The starting design is a nanobody that rests all three of its binding loops, CDR1 to CDR3, mostly against loops of its target, an MmcQ-like protein from Micrococcaceae. Every structure and effect described here is computed, and none rests on a binding measurement.

Target sequence: MILTAESLRAAALTLPGSYEDFPFGPETSVFKVKAPSGDGSNRIGKVFALGDLSRPTLSISLKCDPILAAQLRTANPGVIPGYHLNKQHWNTVDCALVEGGTVLDMLEDSYDLVVSGLPKKLQIALKWSADVDKD

Starting nanobody: DVQLVESGGGLVQPGGSLRLSCAASGDTKNILLEGWYRQAPGKQRELVATITSDGNIRYADSVKGRFTISRDNAKNTVYLQMNSLRPEDTAVYYCNAQRVGENGGLESYWGQGTLVTVSS

The two are predicted to dock like this:
């Protein structure tokens, strides 16, 4: 499938607790995940994807397991080490060179990796919010 | 960690010029945005200018056309050239750098500030 900026943005924003922000200016979309606050303890979201979605060449940077990241780069010319990001843990993906279903799998994987690093109470809060919203 | 040190502040006449420098040291890899903020007495800290790692530049409307931000990657230094200075530009100027940490957290680093006084 062929991804557009709109379909990629929509896919990122279906993930529980996700939102779009522009901390580096309007050119760069930054997708963050934040658990719903109970006592207001979670005030800062965590980045799971970023990229300039307004460019004609669509790309997105995603967190990845280091072993899988190296394998993906070897197998896919459109997957390179994260641009201005930790190169062991982040890839930058050219959506014109990587099949759209693969990009969407990498997006969900990035989200899951970031969520797995949250305190367990926040991981649980995200699961509860996802179940309620899906009903 | 990233350490930021500002320099170049001072006393200047209205219409004059100053160049501020912000030298970065420590673990400076993967910085996505650098910038200058300022805080006048009794006011909130406000954005003056930013430059991203891709070279996208943004200015506050109040300084557009008078101030220029630039970066020397070889020296890990960001500059703010301030021309046509006005008394309302009087403030402590702070350098800021931001990046995405390994866990996805947004990391933000600040210098100690340098005072600019524009006095007639």

Residues are numbered sequentially along each chain, without an antibody numbering scheme. CDR1 covers the target's Phe24, His84 and Leu85, while CDR2 reaches its His84, Tyr83 and Glu27. CDR3 stretches from the target's Pro23 and Phe24 past Val47 to Lys63 and His89. Each trial mutates the baseline, the best binder so far, and is compared with it.

How would you characterise the effect of p.Glu102Asp on binding? Favourable: binding is predicted to improve. In CDR3, Glu102 makes a backbone hydrogen bond to the target's Lys63 and lies against its His89. Aspartate keeps both contacts and also packs and hydrogen-bonds with the target's Asn86, so the shorter side chain may place its polar end better. Although binder Leu106 slips off target Pro23, this design becomes the baseline.

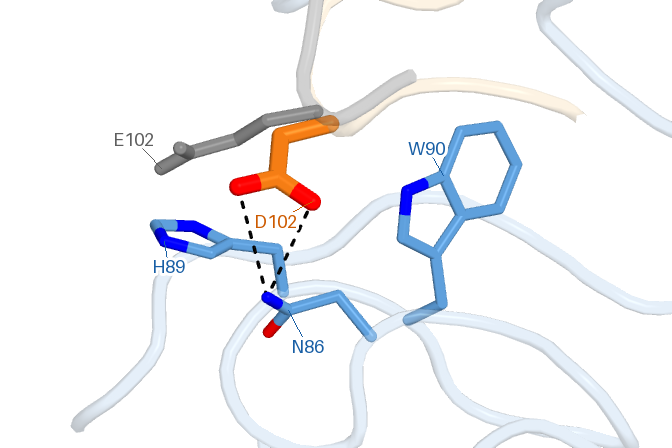
Close-up of p.Glu102Asp, with the old side chain in gray, the new one in orange and the target's Asn86, His89 and Trp90 in blue. These views use one predicted model apiece and draw its polar contacts as dashes; only those that persist from model to model count as bonds in the text.

Is p.Leu32Gln expected to increase affinity for the target? No; little change is expected. Leu32 in CDR1 rests on the target's Phe24 and His84. Glutamine stays on Phe24 and trades packing on His84 for a hydrogen bond to its backbone, while binder Leu106 gains contact with target Pro23 and Val47. The exchange seems to balance out, and leucine stays.

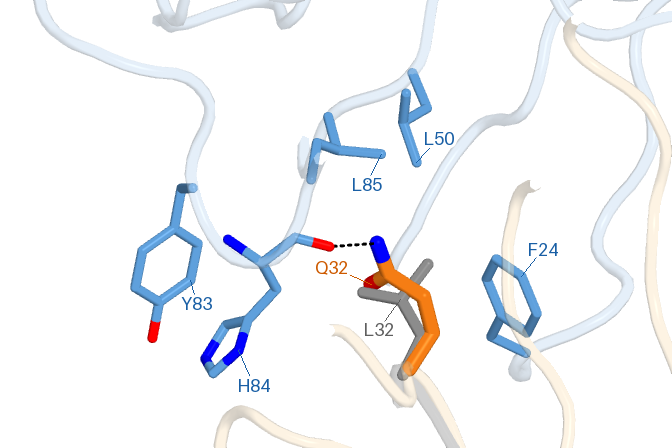
The p.Leu32Gln site with the target's Phe24, His84 and Leu85.

Could you check whether p.Asn30Leu + p.Leu32Ile gives the target a stronger partner than the baseline? No, a far weaker one is predicted, with no reliable placement on the target. Asn30 in CDR1 lies against the target's His84 and Leu85 and hydrogen-bonds to the Leu85 backbone. Leucine's side chain cannot make that bond, and isoleucine at 32 brings a branch close to the binder's backbone. Either change could be responsible, and neither is kept.

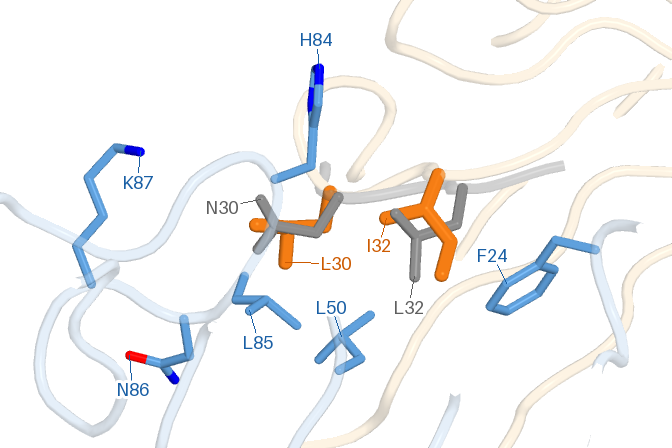
The p.Asn30Leu + p.Leu32Ile sites with the target's Phe24, His84, Leu85 and Asn86.

How does p.Leu33Gln look for binding? Unremarkable, with predicted binding about the same. Leucine and glutamine at this CDR1 position both lean on the target's Phe24. Glutamine's carbon stem can presumably supply enough of the contact that leucine offers the ring. The baseline stands.

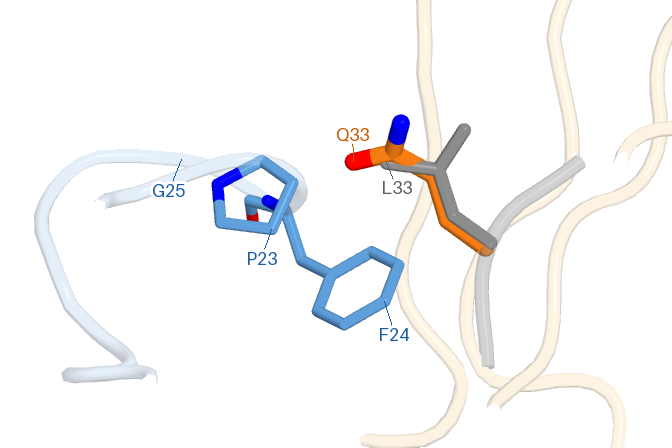
The p.Leu33Gln site with the target's Pro23, Phe24 and Gly25.

What effect does p.Asp54Trp have on binding? A very unfavourable one: modelled binding suffers badly. Asp54 in CDR2 hydrogen-bonds to the target's Tyr83, whereas tryptophan settles on its Phe24 and Thr28. Binder Asn30 shifts from target His84 and the Leu85 backbone toward Asn86, and binder Asn56 leaves target Glu27. The large ring appears to disturb both CDR1 and CDR2, and it is dropped.

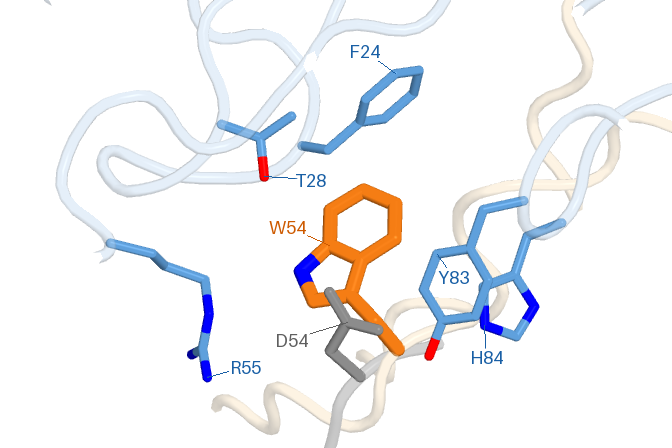
The p.Asp54Trp site with the target's Phe24, Thr28, Tyr83 and His84.

Should we expect p.Asn30Gly + p.Asp54Gly to raise affinity? No; a large decrease is expected, and the model finds no convincing complex. The glycines remove the side chains that meet the target's His84, Leu85 and Tyr83, and they may loosen CDR1 and CDR2 as well. This trial cannot divide the loss between the positions. Both keep their original residues.

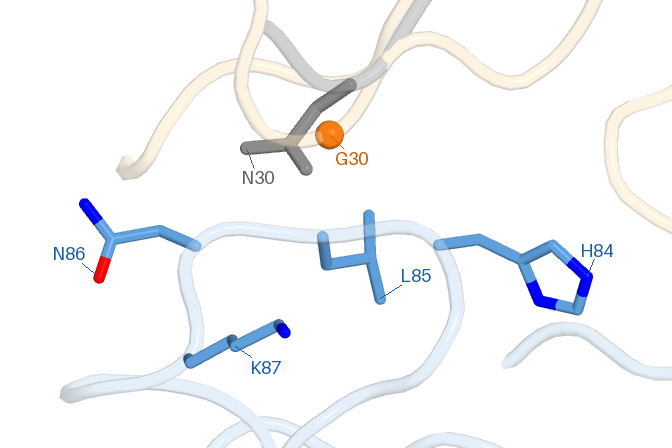
The p.Asn30Gly site with the target's His84, Leu85, Asn86 and Lys87.

Does p.Asn56Asp give the target a stronger partner? No, a much weaker one by prediction, and its position on the target is uncertain. Asn56 in CDR2 sits against the target's Glu27. Aspartate has nearly the same shape but would put a negative charge beside that acid, so repulsion is the likely explanation. Asparagine remains.

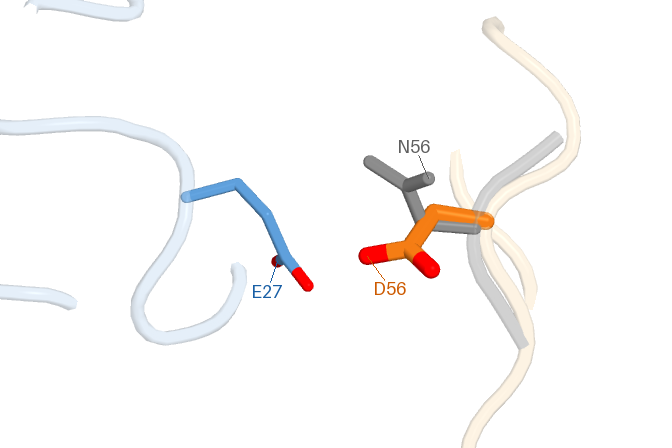
The p.Asn56Asp variant laid onto the earlier design's pose, beside the target's Glu27.

How does p.Asp54Thr + p.Asn103Val look? Very poor; predicted binding deteriorates sharply, leaving no dependable pose to inspect. Threonine replaces the CDR2 carboxylate that reaches the target's Tyr83. Valine puts a nonpolar group in CDR3, where Asn103 only grazes the target's Lys46, Lys63 and Val114. Either could be a poor match for its polar neighbours, and the pair is set aside.

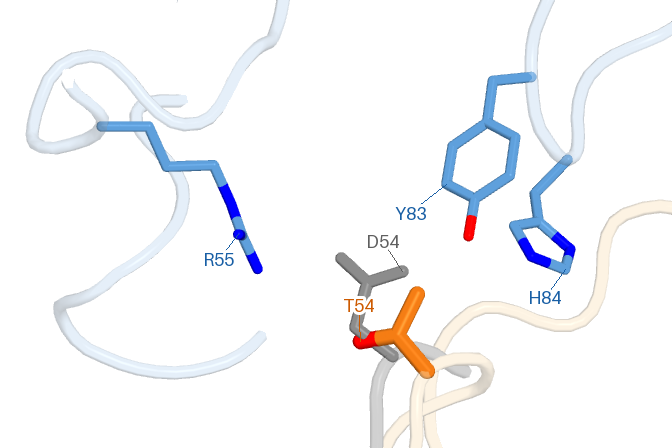
The p.Asp54Thr site, with the variant laid onto the earlier design's pose, near the target's Arg55, Tyr83 and His84.

How would you describe the effect of p.Asn56Arg + p.Gly105Trp? Neutral: computed binding is essentially unaltered. Arginine keeps the contact with the target's Glu27, forms salt bridges with it and Asp52, and hydrogen-bonds to Thr28, but it also approaches the target's like-charged Arg55. In CDR3, Gly105 merely brushes target Lys46, whereas tryptophan spreads over Ala35, Pro36, Ser37, Arg43, Gly45 and Lys46.

Elsewhere, the binder gains contacts with target Lys46 and Pro23, while its Asp54 loses the hydrogen bond to Tyr83. Gains and costs may cancel, so a larger interface need not be a better one. The baseline is unchanged.

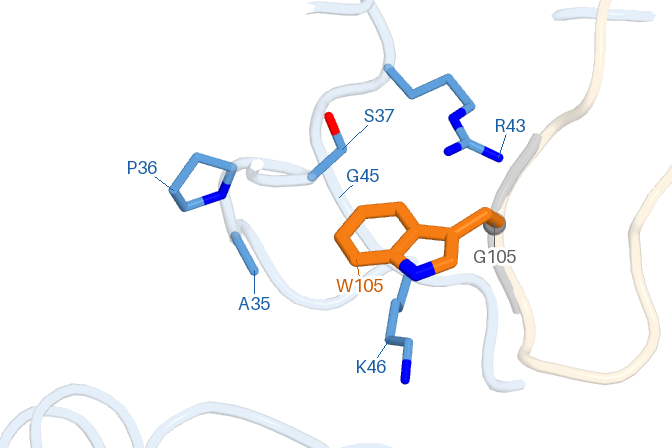
The p.Gly105Trp site with the target's Ala35, Pro36, Ser37, Arg43, Gly45 and Lys46.

Is p.Arg58Gln expected to increase affinity? No; a decrease is expected. In the baseline, Arg58 of CDR2 lies against the target's Pro26. The shorter glutamine hardly reaches Gly25 and Pro26, and binder Asn56 loses touch with target Glu27. Arginine's long, flexible side chain probably helps seat this edge of the interface, and it is retained.

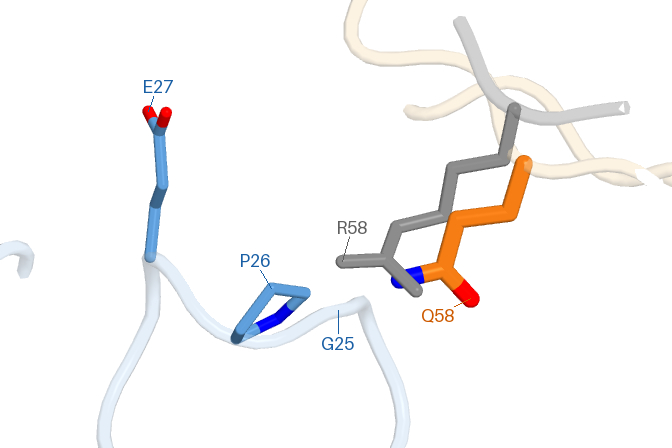
The p.Arg58Gln site with the target's Gly25, Pro26 and Glu27.

Would p.Asp54Ser make a stronger partner for the target? No, a weaker one is predicted. Serine only skims the target's Tyr83, without aspartate's hydrogen bond, and binder Arg58 comes away from target Pro26. With both a large and a small replacement faring worse, aspartate's reach and polarity seem well matched to this spot. It stays.

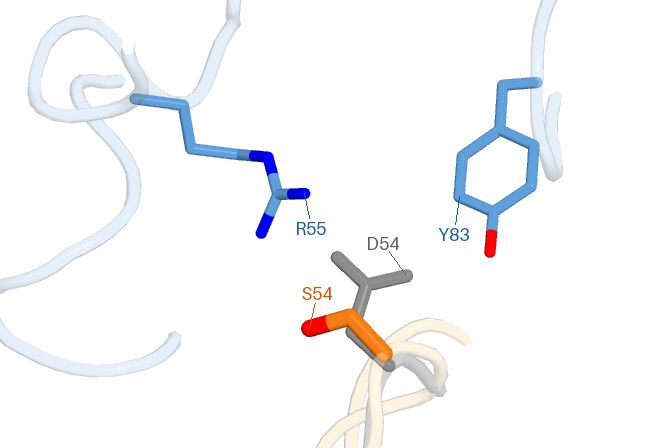
The p.Asp54Ser site with the target's Arg55 and Tyr83.

How does p.Asp102Asn + p.Leu106Ile look for binding? Promising: binding is predicted to improve. Asparagine preserves aspartate's contacts with the target's Lys63, Asn86 and His89. Further along CDR3, Leu106 packs only on target Phe24, while isoleucine also meets Pro23 and Val47. That broader nonpolar fit is a plausible cause, though this trial alone cannot separate the mutations. Both enter the baseline.

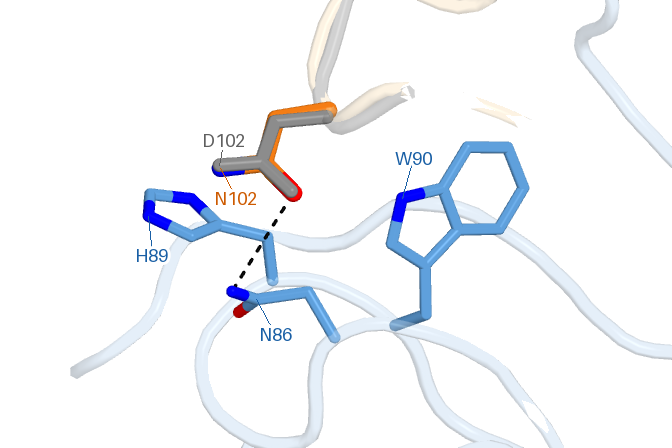
The p.Asp102Asn site with the target's Asn86, His89 and Trp90.

What is the effect of the reversion p.Asn102Asp? Neutral: predicted binding stays about level, as do the contacts with the target's Lys63, Asn86 and His89. Charge seems to matter little at this position. Since undoing this mutation costs nothing evident, the preceding gain most likely belongs to Ile106. The baseline keeps Asn102.

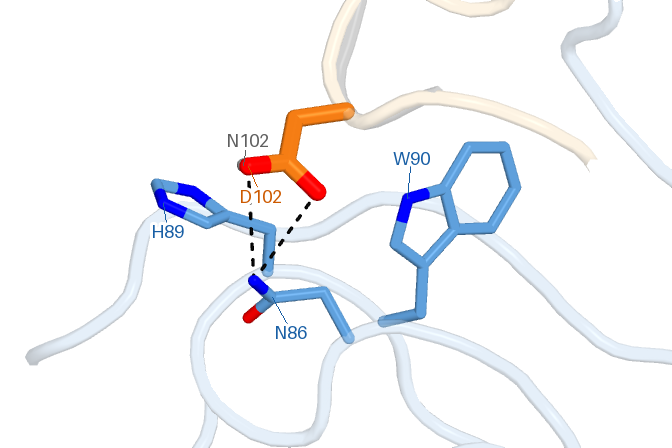
The p.Asn102Asp site with the target's Asn86, His89 and Trp90.

Is higher affinity expected from p.Arg58Tyr? No; it is expected to fall. Aromatic rings often stack well on proline, but this tyrosine makes no lasting contact with the target, and arginine's packing on target Pro26 is lost. The rigid ring may be unable to follow arginine's path, so Arg58 stays.

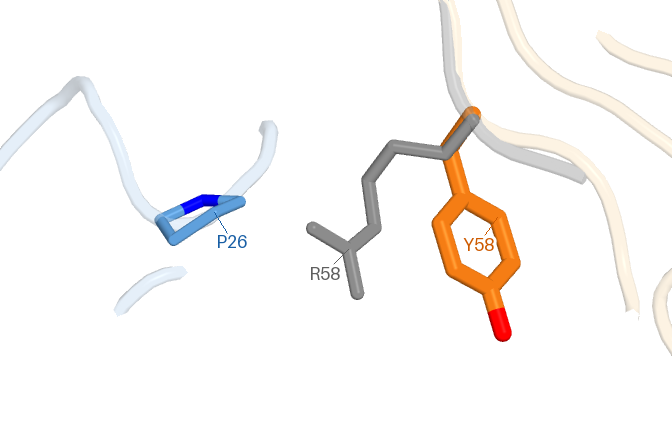
The p.Arg58Tyr site with the target's Pro26.

Could you check whether p.Val100Met yields a stronger partner? No, the prediction is a far weaker one, with no trustworthy binding arrangement. In the baseline, Val100 of CDR3 nestles among the target's Phe24, Val47, Leu85 and Trp90. Methionine is also nonpolar but is longer, and it may overfill this hollow. Valine is kept.

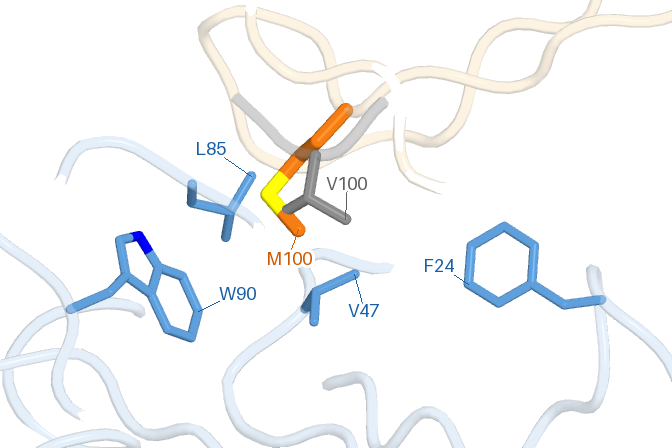
The p.Val100Met site with the target's Phe24, Val47, Leu85 and Trp90.

How does p.Asn103Asp look? Promising, with modelled binding improved. Asn103 makes only glancing contact with the target's Lys46, Lys63 and Val114, while aspartate forms a salt bridge with Lys46. The same substitution fares badly at binder position 56, beside a glutamate, which suggests that the neighbouring charge decides its value. Asp103 joins the baseline.

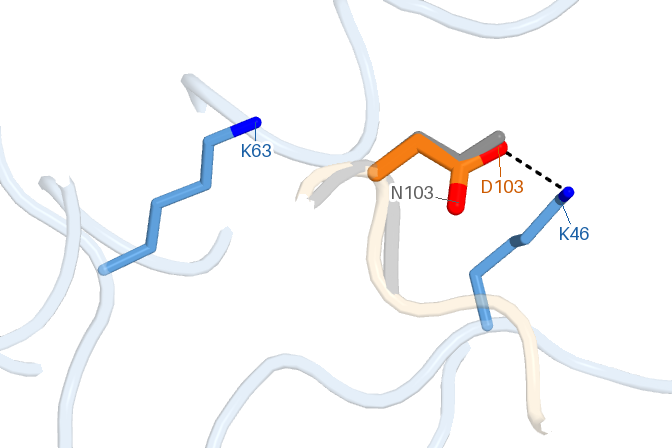
The p.Asn103Asp site with the target's Lys46 and Lys63.

How would you characterise p.Arg58Tyr + p.Val100Leu? Unfavourable: binding is predicted to suffer. Tyrosine again gives up the target's Pro26. Leucine keeps contact with target Val47 and Leu85 and reaches Leu50 and Trp90, but it leaves Phe24, and binder Asp54 stops packing on target Tyr83. Because p.Arg58Tyr is already unfavourable alone, leucine's own effect is unclear. Neither is carried forward.

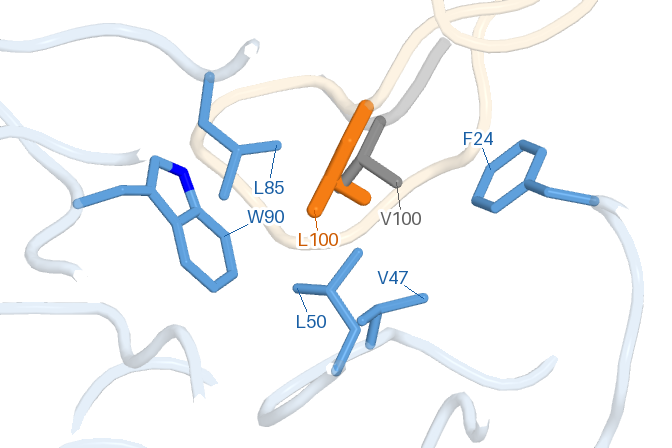
The p.Val100Leu site with the target's Phe24, Val47, Leu50, Leu85 and Trp90.

The best design overall is therefore p.Glu102Asn + p.Asn103Asp + p.Leu106Ile relative to the start. Its interface is confidently modelled, and it is predicted to bind far better than the starting nanobody.

Final nanobody: DVQLVESGGGLVQPGGSLRLSCAASGDTKNILLEGWYRQAPGKQRELVATITSDGNIRYADSVKGRFTISRDNAKNTVYLQMNSLRPEDTAVYYCNAQRVGNDGGIESYWGQGTLVTVSS

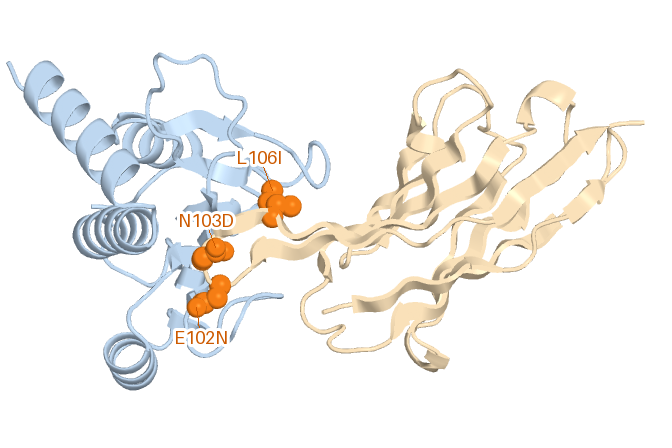
The whole final complex, with the target in pale blue, the binder in pale orange and the side chains that differ from the start as orange spheres.

For this target, the predictions favour compact nonpolar side chains around its Phe24 and Val47: valine at binder position 100 and isoleucine at 106, with Gly104 hydrogen-bonding backbone to backbone with Val47. Binder positions 32 and 33 also cover Phe24, and each tolerates leucine or glutamine. An aspartate at 103 suits the target's Lys46. Position 102 does well with a short polar residue, asparagine or aspartate, near target Lys63 and His89, although its bond to Asn86 is absent from the final model.

The predictions also favour keeping binder Asp54 by target Tyr83 and binder Arg58 on target Pro26. Binder Asn30, against target His84 and Leu85, seems worth preserving, though it is only ever changed alongside another residue. They argue against an acid at binder position 56 facing Glu27, tryptophan or serine at 54, glutamine or tyrosine at 58, and methionine at 100.